# Mutating a minibinder against a dinitrogenase cofactor biosynthesis protein

The target was a bacterial dinitrogenase iron-molybdenum cofactor biosynthesis domain-containing protein.

Target sequence: MKIAVASQNRKEITGHTGRCRKFWIYSIENDAIAGKEMLELPKEQSFHDSSPWEPSPLDQVQVLIAGGMGTGLARRLQQKNIQAVLTKETDPDQAVKDFLNGTLKTEPFEPHEHGHKHP

Starting binder: NREVREQRRYVEGLQAQFRQSMRLVRNARRQARRVARAPGGSAQRVRELQELARFFRRVAQRFANRAPIEARRYQRLARRAAQ

Folding the sequences together gives this model.
């Protein structure tokens, strides 16, 4: 199992995921961190610049953690069996540990254009 | 009160993560059934999807275990702030 953390500066979790190209990829074994590596996407493969139906190196992960993400991107990830997680935590290692423990403080997704379904 | 609002957001976040994890369990199980029924369906792919569902179920259970603990703390904080 693998968890991606959006980290454009390689140090902190990135606040806006759509144009992010750099992700820490954590390998998870027995519900614990077993490894960590950096993945850098080409510009055209960021979520902003790609379609939901194109293959992506991020298709290998089961969870994506970031500082900010719209509901449209979150739904796109869920369709690929990827759990979307937003947090104010800035340390990628700590966010992954807290997620695996079920204690990560999370944030709501950013508004997509319309909240659907006013009566 | 900032502490009350922050605790409410934490509880809401745990509940949202639980719901998302459980939706992913259902999605993975549905996909495993589709692969198992398809001509040329891969037994390895079915096992991978079942393992994926088990992973999300463990994640969901941890959120489900934490949420009521933090909800009781929220209720205590909200009651004190109303005094």
């Amino acid at each position: 199992m693998k968890i991606a953390v959006a980290s454009q500066n390689r140090k902190e979790i990135t606040g806006h995921t759509g144009r992010c190209r750099k992700f820490w990829i954590y390998s998870i074994e027995n519900d614990a961190i077993a490894g960590k590596e950096m993945l850098e996407l080409p510009k055209e493969q960021s979520f902003h610049d790609s379609s939901p139906w194109e293959p992506s190196p991020l298709d290998q992960v089961q969870v994506l953690i970031a500082g900010g993400m719209g509901t449209g991107l979150a739904r796109r990830l869920q369709q690929k069996n990827i759990q979307a997680v937003l947090t104010k935590e800035t340390d990628p290692d700590q966010a992954v540990k807290d997620f695996l423990n079920g204690t990560l403080k999370t944030e709501p997704f950013e508004p997509h254009e319309h909240g659907h379904k006013h009566p | 009160n900032r502490e009350v609002r922050e605790q409410r957001r934490y509880v809401e976040g745990l509940q949202a993560q639980f719901r998302q994890s459980m939706r992913l369990v259902r999605n993975a199980r549905r996909q495993a059934r589709r692969v198992a029924r398809a001509p040329g369906g891969s037994a390895q792919r079915v096992r991978e999807l079942q393992e994926l569902a088990r992973f999300f179920r463990r994640v969901a259970q941890r959120f489900a275990n934490r949420a009521p603990i933090e909800a009781r703390r929220y209720q205590r904080l909200a009651r004190r702030a109303a005094q």

All structures and changes in binding were computed by a model that assessed each variant's interface; none was measured.

## Round 1

N27Q + E51M + F55V + V59M was predicted to bind much more weakly than the starting design, which remained the reference. On binder helix 2, Glu51 had rested against target Met1, Phe55 against Met1, Gln62 and Val63, and Val59 against Phe99. The variant could not be placed reliably on the target. Shrinking Phe55 may have cost hydrophobic packing, but no mutation was isolated.

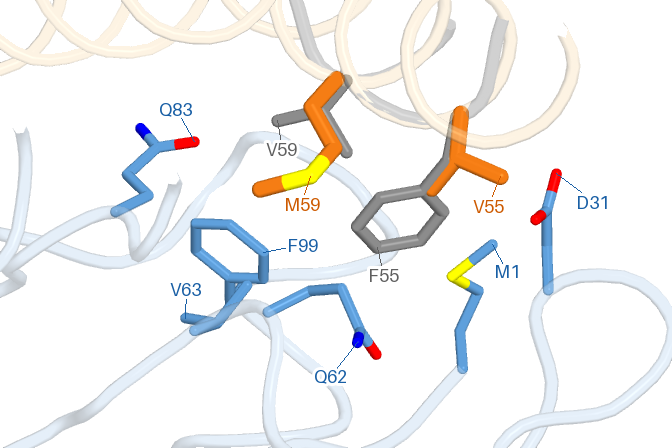
F55V and V59M overlaid on the reference pose near target Met1, Gln62, Val63 and Phe99, with old side chains gray, new ones orange and target residues blue. Here and below, any dashes link polar atoms that lie close in one sampled model; the text counts only contacts that most of the models share.

## Round 2

L14F + N27T + F55I + F63L made predicted binding far weaker and was dropped. Binder Leu14 and Asn27, on helix 1, had only grazed the target, whereas Phe55 had covered the patch around target Met1, and binder Phe63 had met target Phe99. Both rings became smaller aliphatic groups, but without a trustworthy pose the cause stayed uncertain.

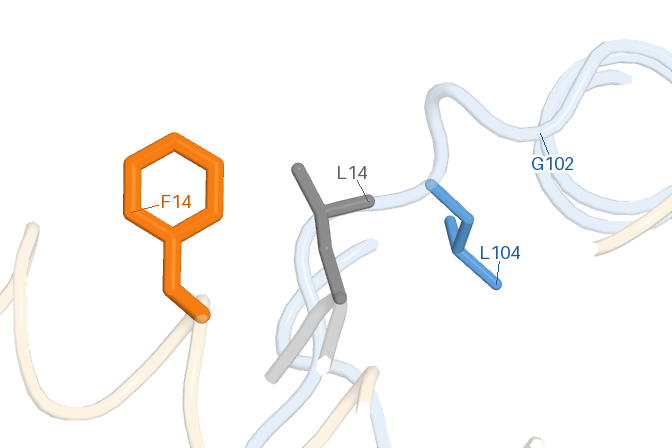
L14F overlaid on the reference pose beside target Gly102 and Leu104.

## Round 3

With G13Q, the binder was predicted to bind more weakly, so glycine stayed. Gly13 on helix 1 had scarcely reached target Thr106, while glutamine lay against both Thr106 and Pro108. Farther along the helix, however, binder Gln20 lost its hydrogen bond to the target Ala84 backbone, and Gln17 and Arg23 lost their packing against target Val85 and Gln78, respectively. The added bulk may have unseated the helix.

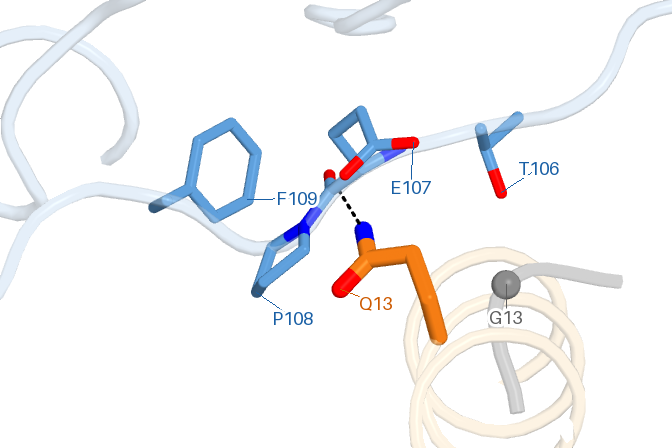
G13Q beside target Thr106, Glu107, Pro108 and Phe109.

## Round 4

P39A + E51Q + Q61I + F63Q was predicted to bind more tightly and became the reference, carrying all four mutations forward. Binder position 39 in the loop and position 61 on helix 2 had no lasting target contact before or after. Gln51 gave up the contact with target Met1, and Gln63 sat against target Gly102, whereas phenylalanine had met Phe99.

Binder Phe55 gained packing with target Leu100, and Phe56 with target Val63. Binder Gln17 traded its hydrogen bond to target Gln83 for one to the Leu104 backbone. A smaller residue at 63 may have let helix 2 settle differently, though the gain could not be assigned to one mutation.

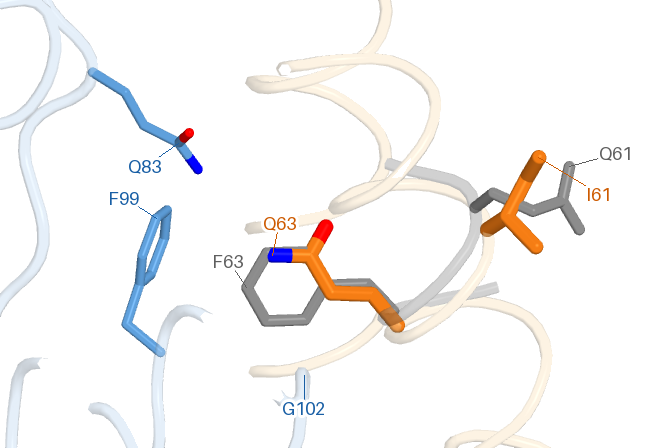
F63Q and Q61I with target Gln83, Phe99 and Gly102.

## Round 5

Q17I weakened predicted binding relative to the new reference and was not kept. Gln17, midway along binder helix 1, had hydrogen-bonded to target Thr106 and the Leu104 backbone. Isoleucine fitted against target Val85 and Thr106, but its side chain could form neither bond, and binder Tyr10 also lost its bond to the target Thr103 backbone. Nonpolar packing apparently did not repay these losses.

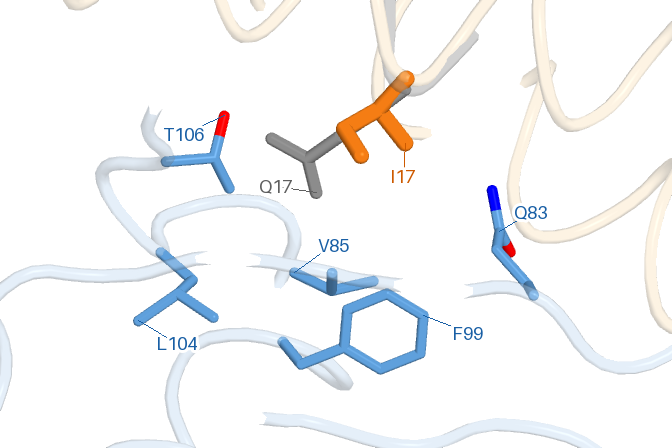
Q17I among target Val85, Leu104 and Thr106.

## Round 6

The Q17N variant was predicted to bind far more weakly, leaving the reference unchanged. Asparagine retains the amide on a chain one carbon shorter. It still hydrogen-bonded to target Thr106 but lost the packing there and the bond to the Leu104 backbone. Taken with isoleucine, this suggested that an amide alone was insufficient, and that reach and packing also mattered.

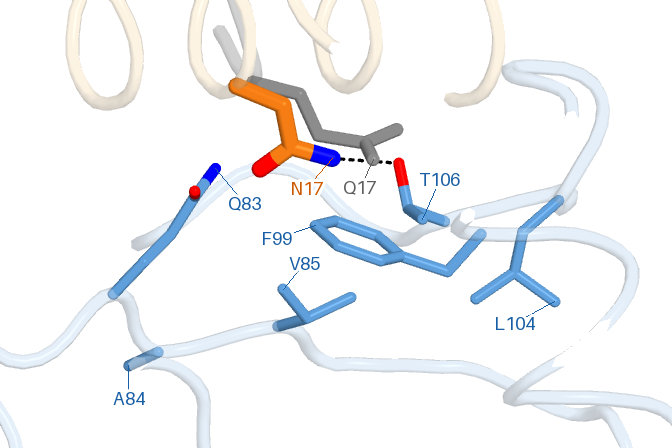
Q17N with target Gln83, Val85, Leu104 and Thr106.

## Round 7

R58Y gave a binder expected to bind more weakly, and arginine was retained. Arg58 on helix 2 had formed a salt bridge with Asp31 in a target loop. Tyrosine still touched Asp31 and hydrogen-bonded to it, but a neutral hydroxyl was probably a poorer partner for the carboxylate than a positive charge. A hydrogen bond from binder Asn27 to target Asn81 also disappeared.

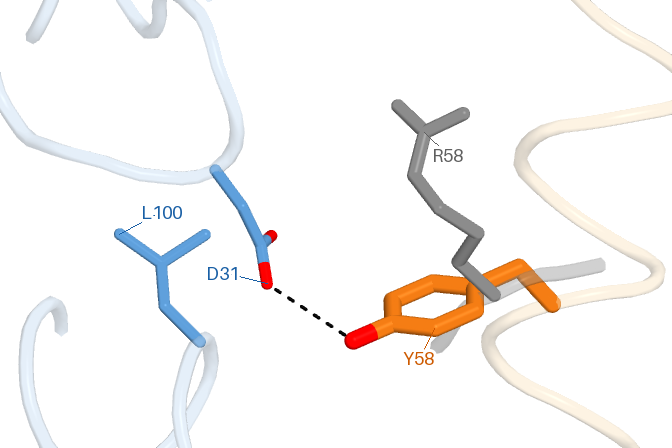
R58Y beside target Asp31 and Leu100.

## Round 8

Predicted binding fell sharply with Y10E + L14R + V59R + R66Q, which was discarded. Binder Tyr10 had lain against target Thr103 and Lys105 and bonded to the Thr103 backbone, and binder Arg66 had also touched Thr103. Neither replacement held a steady contact, and Arg14 only brushed the target. Arg59 exchanged valine's packing on target Phe99 for a bond to its backbone and contact with Gly102. The whole binder shifted, further blurring the individual effects.

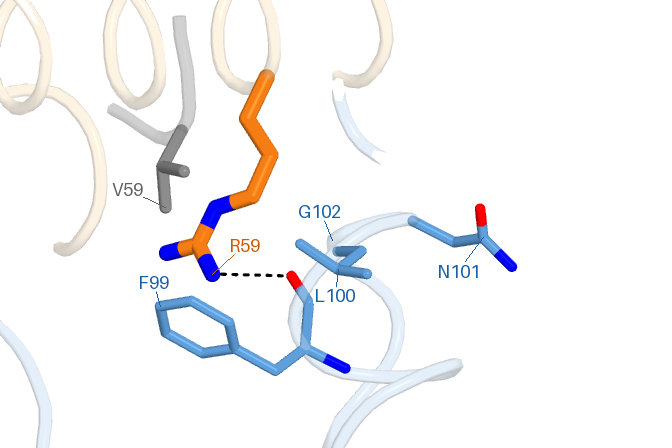
V59R near target Phe99, Leu100, Asn101 and Gly102.

## Round 9

V59Y was predicted to bind much more weakly and was set aside. Val59 on binder helix 2 had met only target Phe99, while tyrosine reached Gln83 and Val85 as well. Yet the pose moved, breaking the bonds from binder Tyr10 and Gln17 to the target backbone at Thr103 and Leu104. The ring seemed too large to fit without displacing contacts on the other helix.

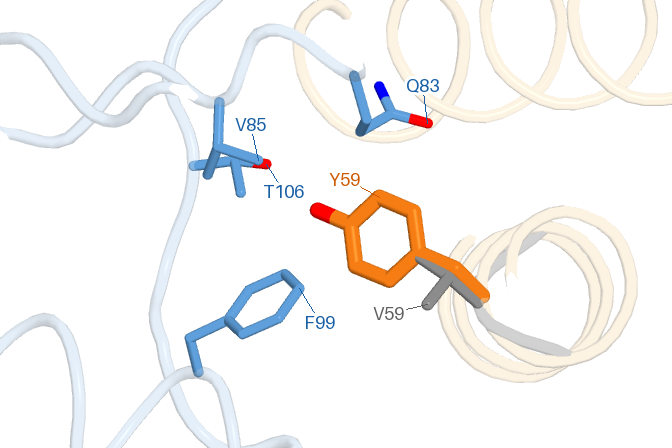
V59Y with target Gln83, Val85 and Phe99, the old binder overlaid on the new pose.

## Round 10

For G13Q + Q17N + F56L + A71Y, computed binding was far weaker, and the reference stood. Binder Gln13 and Asn17 both contacted target Thr106, while position 71 stayed out of the interface. Binder Phe56 had pressed against target Gln62 and Val63, but leucine merely skimmed Gln83 and Phe99. G13Q and Q17N had each been unfavorable alone, so the cost of losing the ring was unclear.

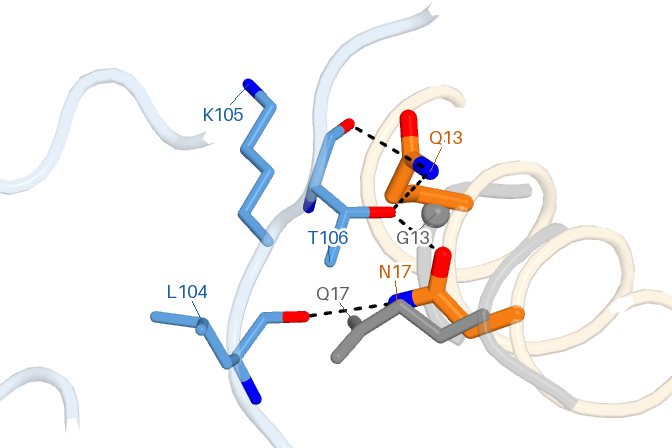
Q17N and G13Q near target Leu104, Lys105 and Thr106, the old binder overlaid on the new pose.

## Round 11

L14K + S21T + F56L + R66Q was also predicted to bind much more weakly and was not carried forward. Binder Leu56 again made only glancing contacts, and Thr21 lost serine's light touch on target Gln83. Binder Lys14 stayed marginal and Gln66 still met target Thr103, but binder Tyr10 lost its hold on that residue. Leucine may have underfilled the space left by Phe56, although the other mutations could have contributed.

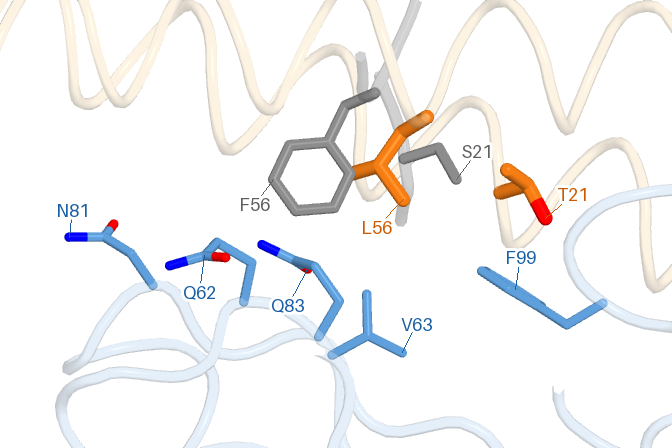
F56L and S21T with target Gln62, Val63, Gln83 and Phe99.

## Round 12

Y10R + R23E + F56A + R58A greatly weakened modelled binding and was rejected. Binder Arg23 had hardly touched target Gln78, but the other mutations removed Tyr10 from the target's Thr103 loop, Phe56 from its Gln62 and Val63 patch, and the salt bridge to its Asp31. No dependable pose emerged, plausibly because separate anchors were lost together.

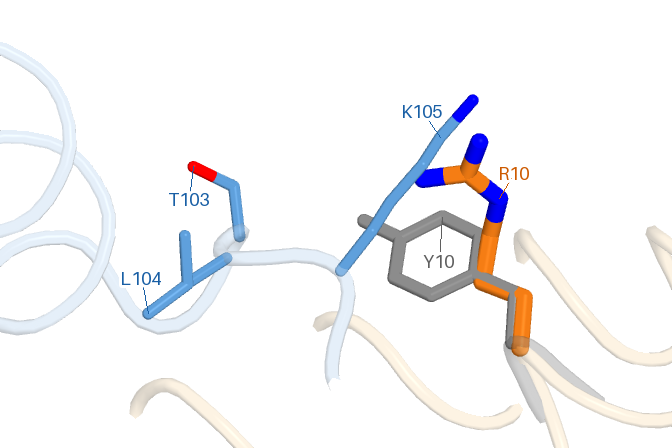
Y10R overlaid on the reference pose beside target Thr103, Leu104 and Lys105.

## Round 13

With Y10E + R23L + F56D + Q63F, the binder was predicted to bind far more weakly, so the reference held. The rings of binder Tyr10 and Phe56 were again removed, while position 63 returned to its starting residue. The pose was too uncertain to read. Aspartate beside target Val63 could have been costly, since burying a charge strips away its water.

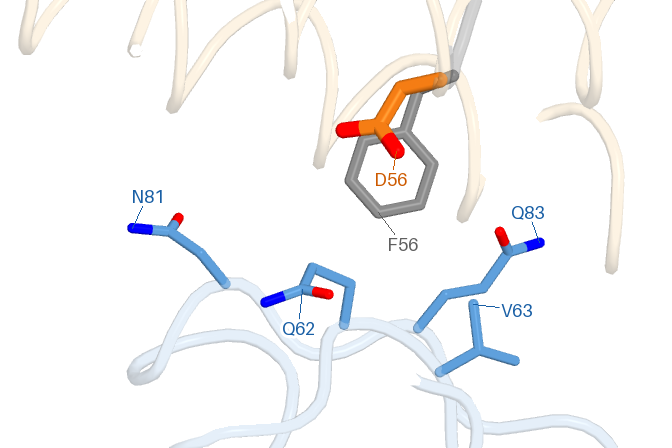
F56D overlaid on the reference pose near target Gln62, Val63, Asn81 and Gln83.

## Round 14

L14V was predicted to bind much more weakly, and leucine stayed. On binder helix 1, Leu14 had only grazed target Gly102 and Leu104, and valine similarly grazed Leu104 and Thr106. Nearby, binder Tyr10 lost packing with target Thr103, and Gln17 switched from the target Leu104 backbone to Gln83 and Ala84. The direct contacts did not explain so large an effect.

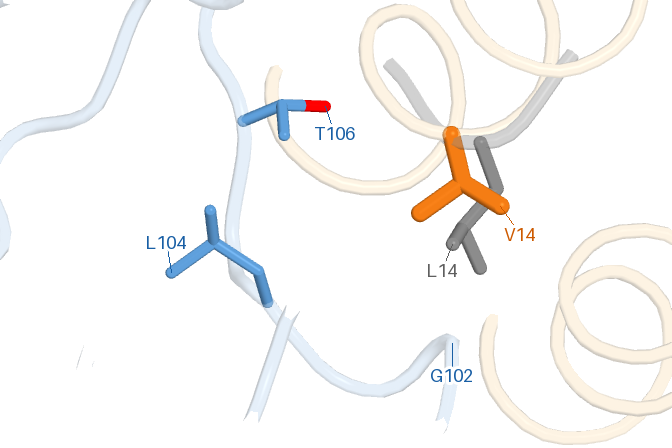
L14V beside target Gly102, Leu104 and Thr106.

## Round 15

L14I + Q17G + L24I + R58A led to weaker predicted binding and was not adopted. Binder Ile14 settled against target Thr103 and Leu104, but Gly17 lost glutamine's hydrogen bonds, Ile24 kept target Gln83 without Asn81, and Ala58 lost the salt bridge. The decline was milder than with Q17N alone. Perhaps the Ile14 packing and a regained bond from binder Gln20 to target Ala84 partly compensated.

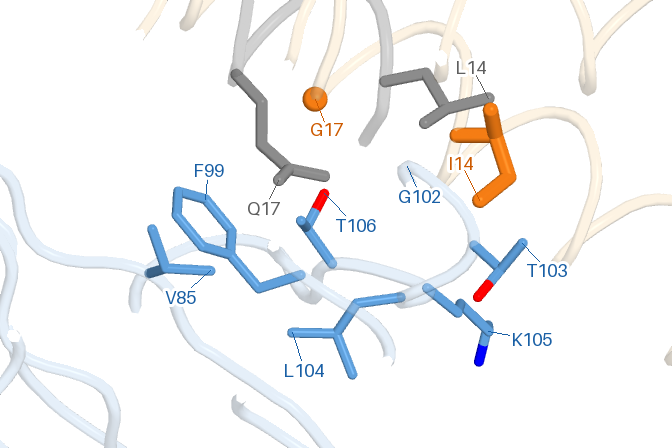
Q17G and L14I near target Thr103, Leu104 and Thr106.

## Round 16

Q63H was predicted to bind more tightly and became the reference. On binder helix 2, Gln63 had lain against target Gly102; histidine kept that contact and added Phe99. Its flat, polar ring may have suited a site between an aromatic side chain and a loop backbone. Binder Gln17 moved its hydrogen bonding from target Leu104 to Gln83, and Gln20 gained packing with target Gln78, while Phe56 lost contact with target Val63.

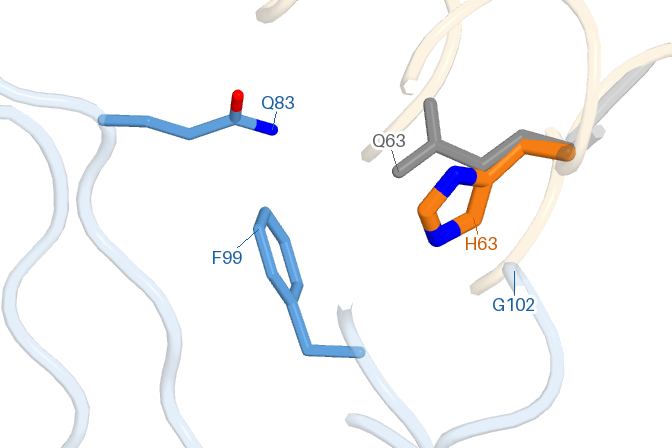
Q63H with target Gln83, Phe99 and Gly102.

## The final design

The best design overall carried P39A + E51Q + Q61I + F63H. It was predicted to bind much more tightly than the start, with a confidently modelled interface.

Final sequence: NREVREQRRYVEGLQAQFRQSMRLVRNARRQARRVARAAGGSAQRVRELQQLARFFRRVAIRHANRAPIEARRYQRLARRAAQ

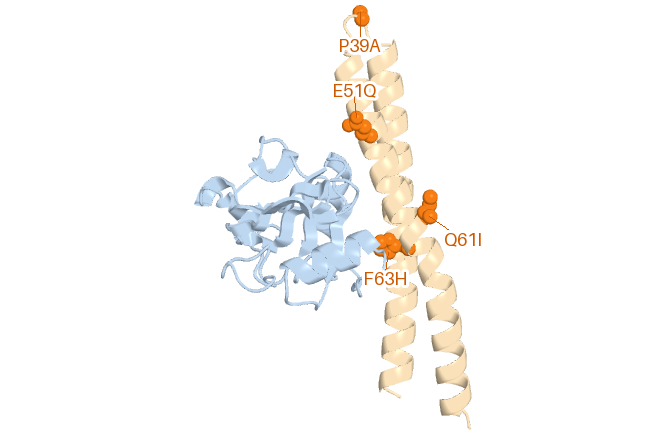
The final complex, with the target pale blue, the binder pale orange and the side chains changed from the start as orange spheres.

## What this target wants from a binder

On binder helix 1, the predictions favor hydrogen bonding supported by packing. Tyr10 holds the target's Thr103 loop, while Gln17 spans target Gln83 and Thr106 and outperformed both isoleucine and asparagine. Binder Gln20, Ser21, Leu24 and Gln31 cover the target from Gln78 to Ala84, though none was tested alone. Gly13 and Leu14 are worth preserving despite their faint contacts.

On binder helix 2, they favor hydrophobic Leu52, Phe55 and Phe56 over the patch formed by target Met1, Gln62 and Val63, with a compact Val59 against target Phe99. Positive side chains at 58 and 62 pair with target Asp31, and binder Arg66 rests on target Thr103. Histidine at 63, touching target Phe99 and Gly102, was the only single mutation to improve predicted binding.

The predictions argue against adding bulk at binder positions 13 or 59, shortening 14 or 17, or removing the charge at 58. Every variant lacking Tyr10, Phe55 or Phe56 also fared far worse, although always alongside other mutations. Extra local contacts were no guarantee of tighter predicted binding when the rest of the interface had to adjust to them.